A minibinder for a bacterial DUF4265 domain-containing protein

The binder covered a patch of strands and loops on the target, a DUF4265 domain-containing protein. The patch combined exposed hydrophobic side chains with acidic residues and accessible backbone groups. Both the structures and the effect of each substitution came from computer prediction, not from measurement.

Target sequence: MDEETIIDIKMYVPEEASTGTYQVIKVSEHRYKLTNNDPFSEILTYGTTIEVLPEKKDNGALVFKKVYAESDYNLVVINLPISLNETEMRVVGQMIIDEGGYWEVIFGGMGYVNLPKTSTLNVITELNKLTKAKQEN

Starting binder, 66 residues: MSRFAERLVEYILEQPEAANRATPSERKIVEAVFDYLRDPKVDRFEVDGRAYRLREEDGELYIFRV

Computed backbone of the complex, before any changes:
């Protein structure tokens, strides 16, 4: 079964008139769950399940139809302070992972953090504690 | 459509040195966005074989895959 295998799909999104490549898990016929965030989309986020049309475009691309199920995760985009070192970044990352979340960093510090909707972890608060401790020393 | 371009501009303006942590490809995207802000006629660019377009609508900056 390939429902647990991460694959790339080529998909046309009519609302954006664009075709992209998306990292997903196939969950059923015509339905895929995203396994990372698309920074160019407010909809295509980690854990979102989408539905595609049965018919592909002539070039073989799938065609986005709708969101089938909203993500079980909330996405928070944060600016990581430049002052954080590798050890501090690892601490933040581990907190997210321990909560069952997902995160990725792009452009040197734009953190895309996905936490389960049941989580009470506030990553911004934890970042402030780390930076405050550095300023006081 | 996405507000990514606006987030990127805000991030870089608040922490200009963060661009030093970005990959070469990411820095090219940053440069292209700021080039567009200086001259809106330069609204297309390519990074790593992928084409992009920039557009301002209703006072907000957008970036699109082509």
């Amino acid at each position: 079964m390939d429902e647990e295998t991460i694959i790339d799909i080529k998909m046309y999104v009519p609302e954006e008139a664009s075709t992209g490549t998306y990292q997903v898990i196939k969950v059923s016929e015509h339905r895929y769950k995203l396994t990372n965030n698309d920074p160019f989309s407010e909809i295509l986020t980690y854990g979102t399940t989408i539905e595609v049309l049965p018919e592909k475009k002539d070039n073989g691309a799938l065609v986005f139809k709708k969101v089938y199920a909203e993500s079980d995760y909330n996405l928070v985009v944060i600016n990581l302070p430049i002052s954080l070192n590798e050890t501090e970044m690892r601490v933040v990352g581990q907190m997210i992972i321990d909560e069952g979340g997902y995160w990725e960093v792009i452009f040197g510090g734009m953190g895309y953090v996905n936490l389960p909707k049941t989580s009470t972890l506030n990553v911004i608060t934890e970042l402030n504690k780390l930076t405050k401790a550095k300023q006081e020393n | 459509m996405s507000r990514f371009a606006e987030r990127l501009v805000e991030y870089i303006l608040e922490q200009p040195e963060a661009a030093n942590r970005a990959t070469p490809s990411e820095r090219k995207i940053v440069e292209a966005v700021f080039d567009y802000l200086r001259d809106p006629k330069v609204d297309r660019f390519e990074v790593d074989g992928r084409a992009y377009r920039l557009r301002e609508e209703d006072g907000e900056l957008y970036i699109f895959r082509v």

Each trial was made on the current lead, at first the starting design, and compared with it. Substituted residues are always the binder's.

Trial 1 combined E14->D and R65->E. E14, in helix 1, only grazed target N79, while R65, in strand 3, formed a salt bridge with target D38 and lay against F40. With both substitutions in the sequence, predicted affinity was lower. No reliable pose emerged. A glutamate facing D38 would turn attraction into repulsion, although E14->D could have contributed.

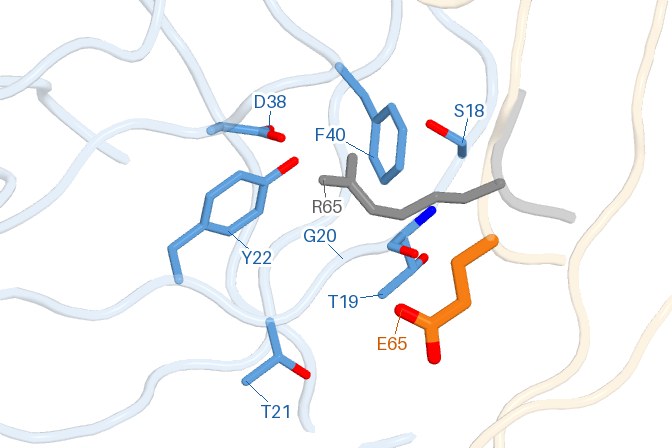
R65->E near target Y22, D38 and F40, with the old side chain gray, the new one orange and target residues blue. These views use one predicted model apiece and draw its polar contacts as dashes; only those that persist from model to model count as bonds in the text.

Trial 2 made M1->F, R21->K and Y52->M. The backbone of M1 hydrogen-bonded to target E16. R21, in helix 2, bonded to the backbone of target I82 and L84 and touched I82 and G108, and Y52, in strand 2, rested on target F40. Set against the lead, the variant was a far weaker predicted binder and could not be placed with confidence. Lysine may not reproduce arginine's spread of hydrogen bonds, and methionine offers F40 no ring, but neither effect was isolated.

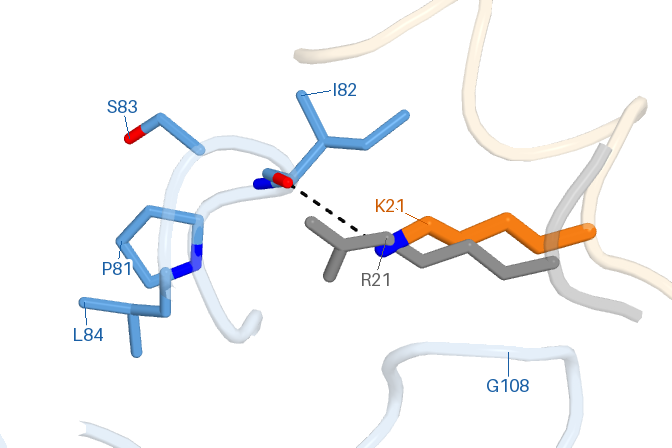
R21->K beside target I82, L84 and G108.

Trial 3 introduced E14->Q, Q15->M and E26->Q. E14 brushed target N79. Q15, in the loop after helix 1, bonded to the backbone of target L80 and I82 and touched P81, while E26, in helix 3, lay against target F107 and bonded to its backbone. In prediction, this looked like a large step backward, with no dependable pose. Methionine cannot replace Q15's hydrogen bonds, and glutamine is a poorer acceptor than glutamate, so either might have mattered.

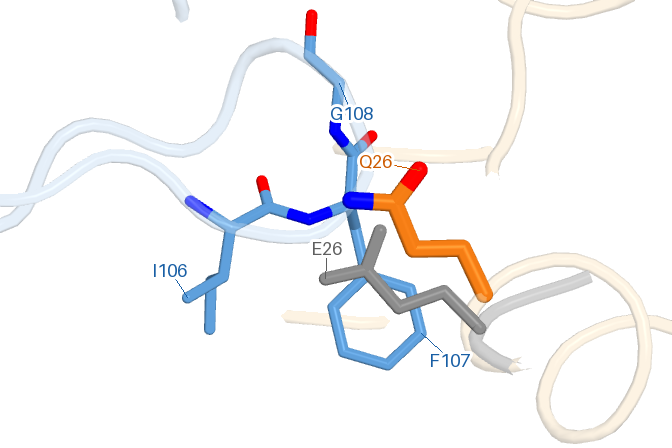
E26->Q near target I106, F107 and G108, with the variant laid onto the earlier design's pose.

Trial 4 brought together L8->W, E26->I and I63->V. L8, in helix 1, contacted target F107 and M110, E26 held the F107 backbone, and I63, in strand 3, touched target F40. Once these were in place, computed affinity fell sharply and the pose became uncertain. Tryptophan may have crowded the interface, isoleucine could not keep E26's hydrogen bond, and valine had less reach toward F40.

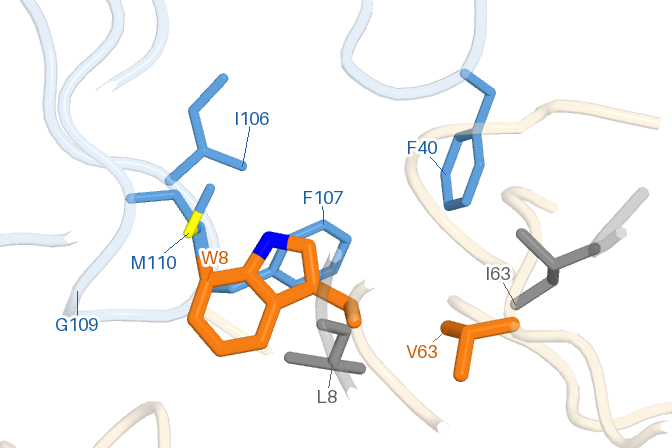
L8->W and I63->V with target F40, F107 and M110.

Trial 5 paired F4->Y with R7->Q, both in helix 1. F4 sat among target P39, F40, I106, F107 and M110, and R7 made a salt bridge with target E42 and touched V77. The variant was modelled as a much weaker binder than the lead, without a credible pose. A hydroxyl pushed into hydrophobic surroundings was one possible cause, and the loss of R7's charge another.

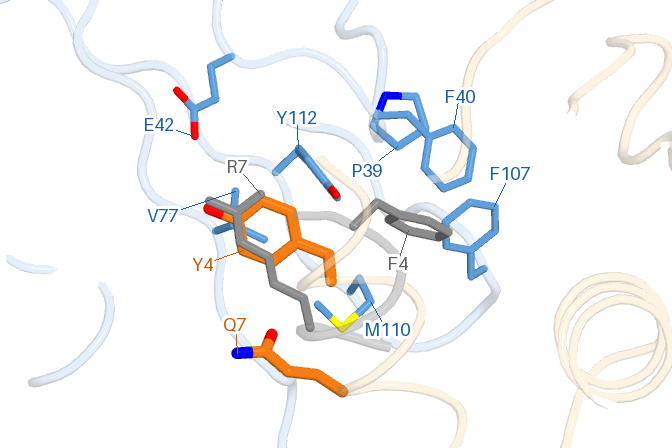
F4->Y and R7->Q near target F40, E42, V77 and M110.

Trial 6 made L8->V alone, at the leucine lying on target F107 and M110. The prediction marked this as a major setback, and no trustworthy pose remained. Valine is just one carbon smaller, which suggested that position 8 needed enough length to fill the space against these residues.

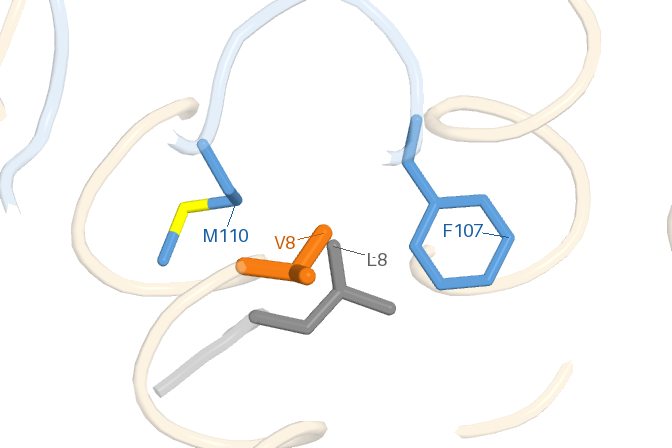
L8->V next to target F107 and M110.

Trial 7 tested R65->K, at the arginine that paired with target D38 and leaned on F40. With lysine there, expected affinity was essentially unchanged, and the substitution was not kept. K65 made both contacts, although the salt bridge between binder R7 and target E42 disappeared. A positive charge on a long side chain appeared to be sufficient at position 65.

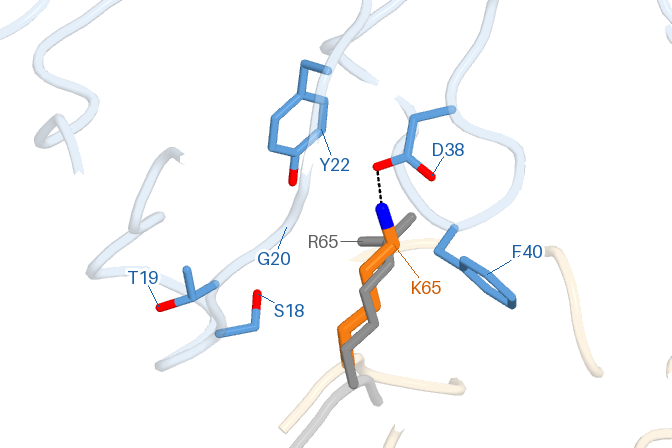
R65->K beside target D38 and F40.

Trial 8 made Y11->P and Y52->P. Y11, in helix 1, covered target N79, G109 and M110 and hydrogen-bonded to the backbone of G108 and G109, while Y52 touched target F40. Against the lead, this was a far poorer predicted binder with no settled pose. Proline lacks the backbone NH that helices and sheets rely on, so the binder's fold may have suffered on top of losing the aromatic rings.

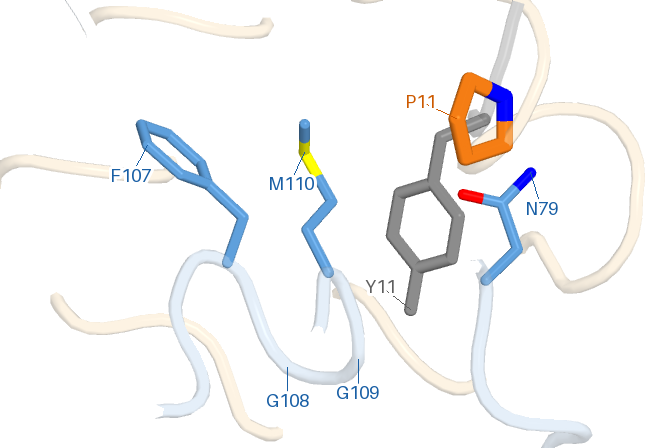
Y11->P near target N79, G108, G109 and M110, with the variant laid onto the earlier design's pose.

Trial 9 made F4->L, replacing the ring that lay among target P39, F40, I106, F107 and M110. The mutant looked like an improvement in prediction and became the current lead. L4 kept these contacts except for I106. Elsewhere, binder R7 reached target M110, and binder R21 lost its bond to target L84. A smaller, more flexible hydrophobic side chain may have let helix 1 seat better, although the contacts alone did not explain the gain.

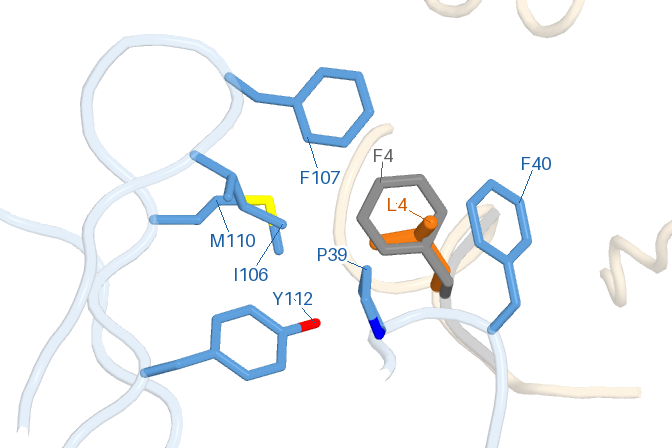
F4->L among target P39, F40, I106, F107 and M110.

Trial 10 combined Q15->M, V30->F and R65->Y. Q15 bonded to the backbone of target L80 and I82, and V30, in helix 3, touched target F107. R65 engaged target D38 and F40 and, in this lead, also hydrogen-bonded to Y22. With the new residues, predicted affinity dropped steeply, and no convincing pose was found. The loss of polar contacts at 15 and 65, or crowding of F107 by the ring at 30, could each have been responsible.

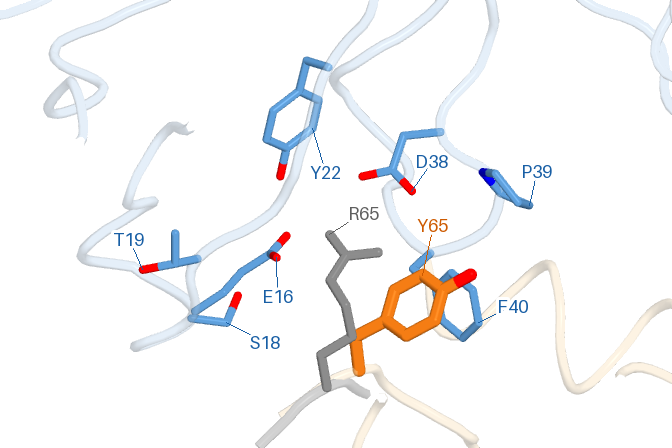
R65->Y near target Y22, D38 and F40, with the variant laid onto the earlier design's pose.

Trial 11 made L8->I and Y11->F. L8 lay on target F107 and M110, and Y11 on target N79, G109 and M110, with hydrogen bonds to the G108 and G109 backbone. This variant was a far stronger predicted binder than the current lead and replaced it. I8 added target F40 to its contacts, while F11 gave up the hydrogen bonds and gained target F107. Nearby, binder L4 moved from target P39 toward S41 and E42, binder R7 bonded to the target V77 backbone, and binder S2 lost some of its hold on target P39 and F40.

Closer hydrophobic packing seemed to outweigh the lost hydrogen bonds, though neither substitution could be credited alone. Isoleucine branches near the backbone as valine does, so the problem in trial 6 was more likely size than branching.

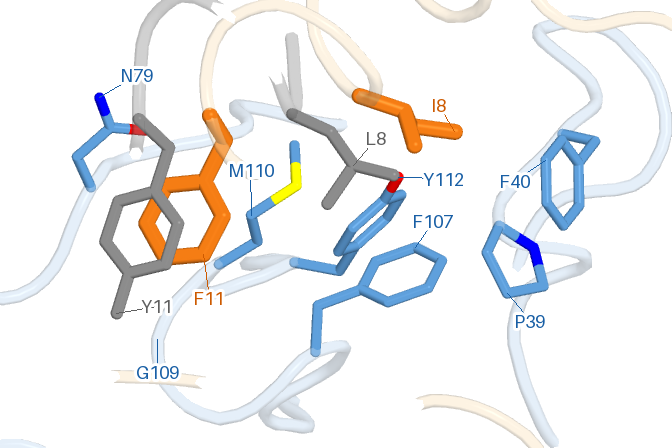
L8->I and Y11->F against target F40, N79, F107 and M110.

Trial 12 tested R65->H. In the new lead, R65 formed salt bridges with target E16 and D38 and touched F40. The model rated this a step backward. H65 kept only the F40 contact. Binder R50 also lost its links to target E16, S18 and T19, while binder I8 picked up target P39. Histidine is shorter and mostly uncharged at neutral pH, which probably made it a poor partner for D38.

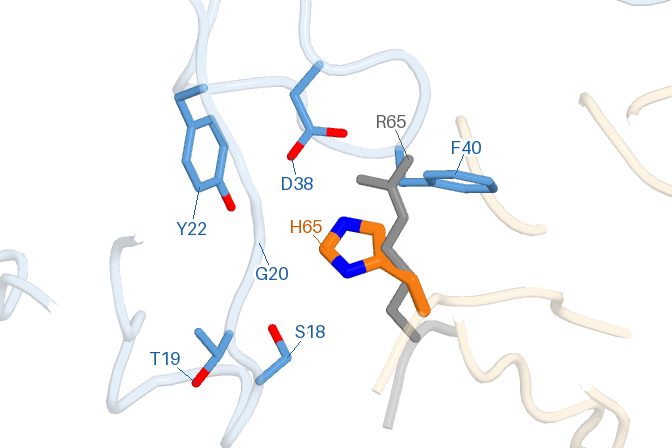
R65->H near target D38 and F40, with the old binder laid onto the new pose.

Trial 13 introduced E26->A, I29->T and R65->T. E26 touched target I106 and F107 and bonded to the F107 backbone, I29 in helix 3 also lay on F107, and R65 paired with target E16 and D38. Once these were made, computed affinity was much lower and the binder had no reliable placement. The shorter side chains probably weakened the grip around F107 and at D38 together.

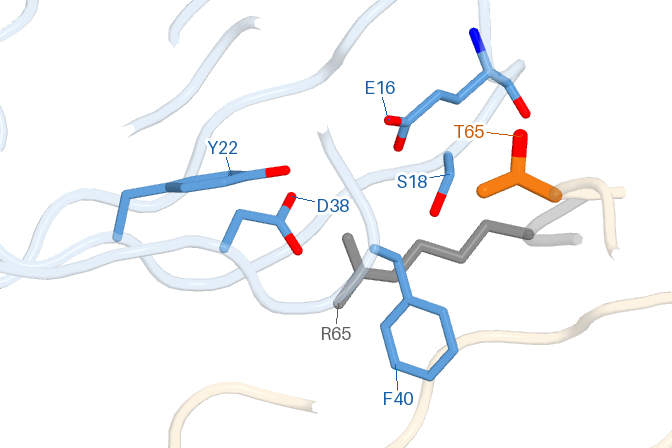
R65->T near target E16, D38 and F40, with the variant laid onto the earlier design's pose.

Trial 14 paired I63->L with R65->K. Both original residues touched target F40, and R65 also bridged to target E16 and D38. The variant was predicted to bind about as well as the lead, which stayed in place. L63 and K65 still met F40, and K65 kept D38 but not E16. Binder R50 again lost target E16, S18 and T19. This suggested that the loss in trial 12 owed more to the missing D38 salt bridge than to R50.

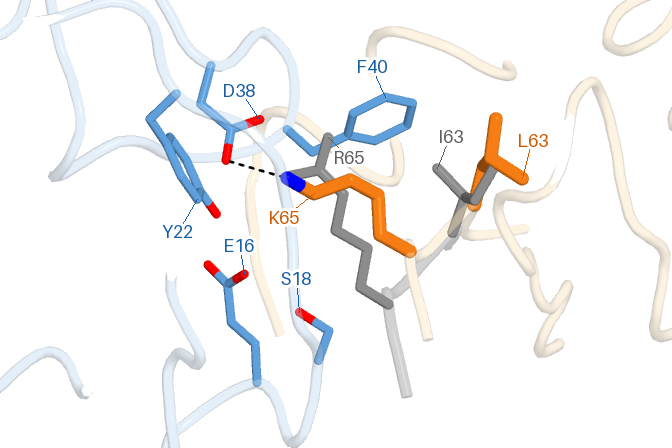
I63->L and R65->K with target E16, D38 and F40.

Trial 15 made R50->Q, L61->V and R65->K. R50, in strand 2, formed a salt bridge with target E16, hydrogen-bonded to S18, Y22 and the T19 backbone, and touched G20. L61, in strand 3, had no consistent target contact, and R65 engaged target E16, D38 and F40. In the model this was a step forward, and it became the current lead.

Q50 kept only the T19 bond, and V61 stayed clear of the target. K65 held target D38 and F40 and bonded to Y22, while binder V66 gained a backbone-to-backbone hydrogen bond with target T19. Smaller side chains may have let the binder's end settle against that target strand. R65->K had been neutral earlier, which pointed toward the other substitutions or the combination.

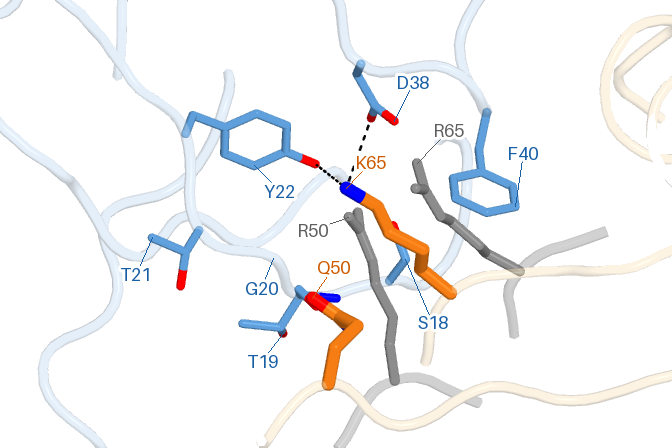
R50->Q and R65->K beside target T19, Y22, D38 and F40.

Trial 16 combined V9->A and A18->H. V9, in helix 1, made no regular contact with the target, and A18, in helix 2, touched target G108. With both present, predicted affinity stayed about level, and neither was carried forward. A9 remained out of contact, while H18 bonded to the target L80 backbone and touched I82, G108 and G109. The added contacts brought no net gain, perhaps because burying a polar ring has a cost or because V9->A offset them.

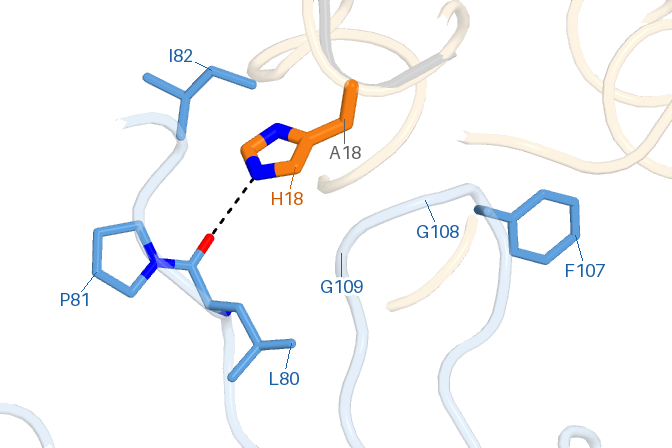
A18->H near target L80, I82, G108 and G109.

Trial 17 made I12->V and K65->L. I12, in helix 1, lay against target F107, and K65 contacted target Y22, D38 and F40. Compared with the lead, the variant was expected to bind far more weakly. V12 only skimmed F107, although binder V30 came into contact with it, and L65 retained F40 alone. Losing the salt bridge and hydrogen bond probably hurt, and looser packing on F107 may have added to it.

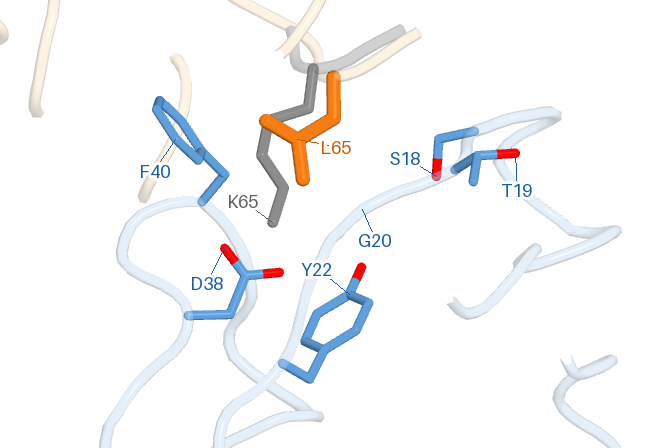
K65->L beside target Y22, D38 and F40.

Trial 18 paired I29->M with K65->E. I29 rested on target F107, and K65 engaged target Y22, D38 and F40. The prediction showed a large step backward, with no confident placement. As in trial 1, a negative charge facing D38 was a likely cause, though methionine may also have fitted F107 less well.

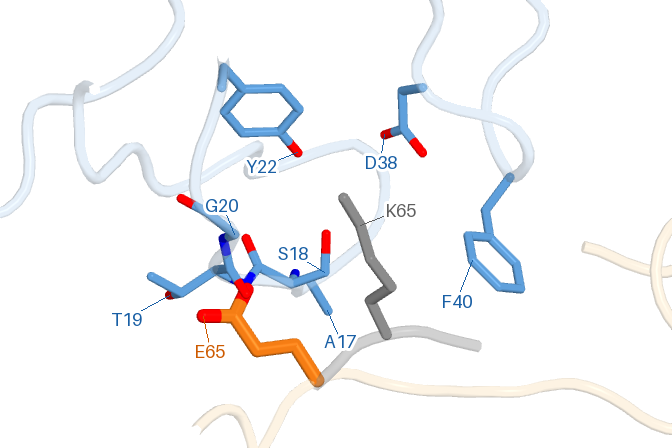
K65->E near target Y22, D38 and F40, with the variant laid onto the earlier design's pose.

The best design overall came from trial 15 and carried F4->L, L8->I, Y11->F, R50->Q, L61->V and R65->K. It was predicted to bind far better than the start, with a confidently modelled interface.

Final binder: MSRLAERIVEFILEQPEAANRATPSERKIVEAVFDYLRDPKVDRFEVDGQAYRLREEDGEVYIFKV

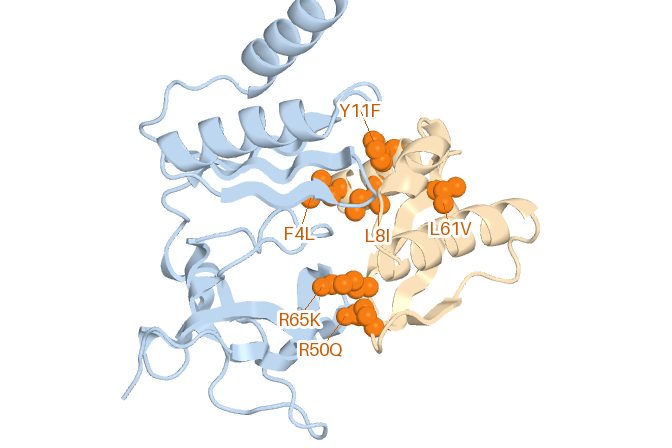
The final complex, with the target pale blue, the binder pale orange and side chains that differ from the start as orange spheres.

The predictions favored close hydrophobic packing around target F40, F107 and M110. In helix 1 of the binder, that meant leucine over phenylalanine at 4, and isoleucine at 8 together with phenylalanine at 11. Binder I12, A22 and I29 completed the surround of F107, while Y52 and either isoleucine or leucine at 63 covered F40. Position 65 favored lysine or arginine, able to pair with target D38 while lying along F40. Around this core, binder R7, R21, E26 and Q50 bonded to the target backbone, though none was tested alone.

The clearest things to avoid were valine at 8 and histidine at 65. Other uncharged or acidic residues at 65, tryptophan at 8, prolines within a helix or strand, and replacements of R21 or E26 also fared badly in prediction, but only alongside other substitutions. Extra polar contacts at the rim did not reliably raise predicted affinity.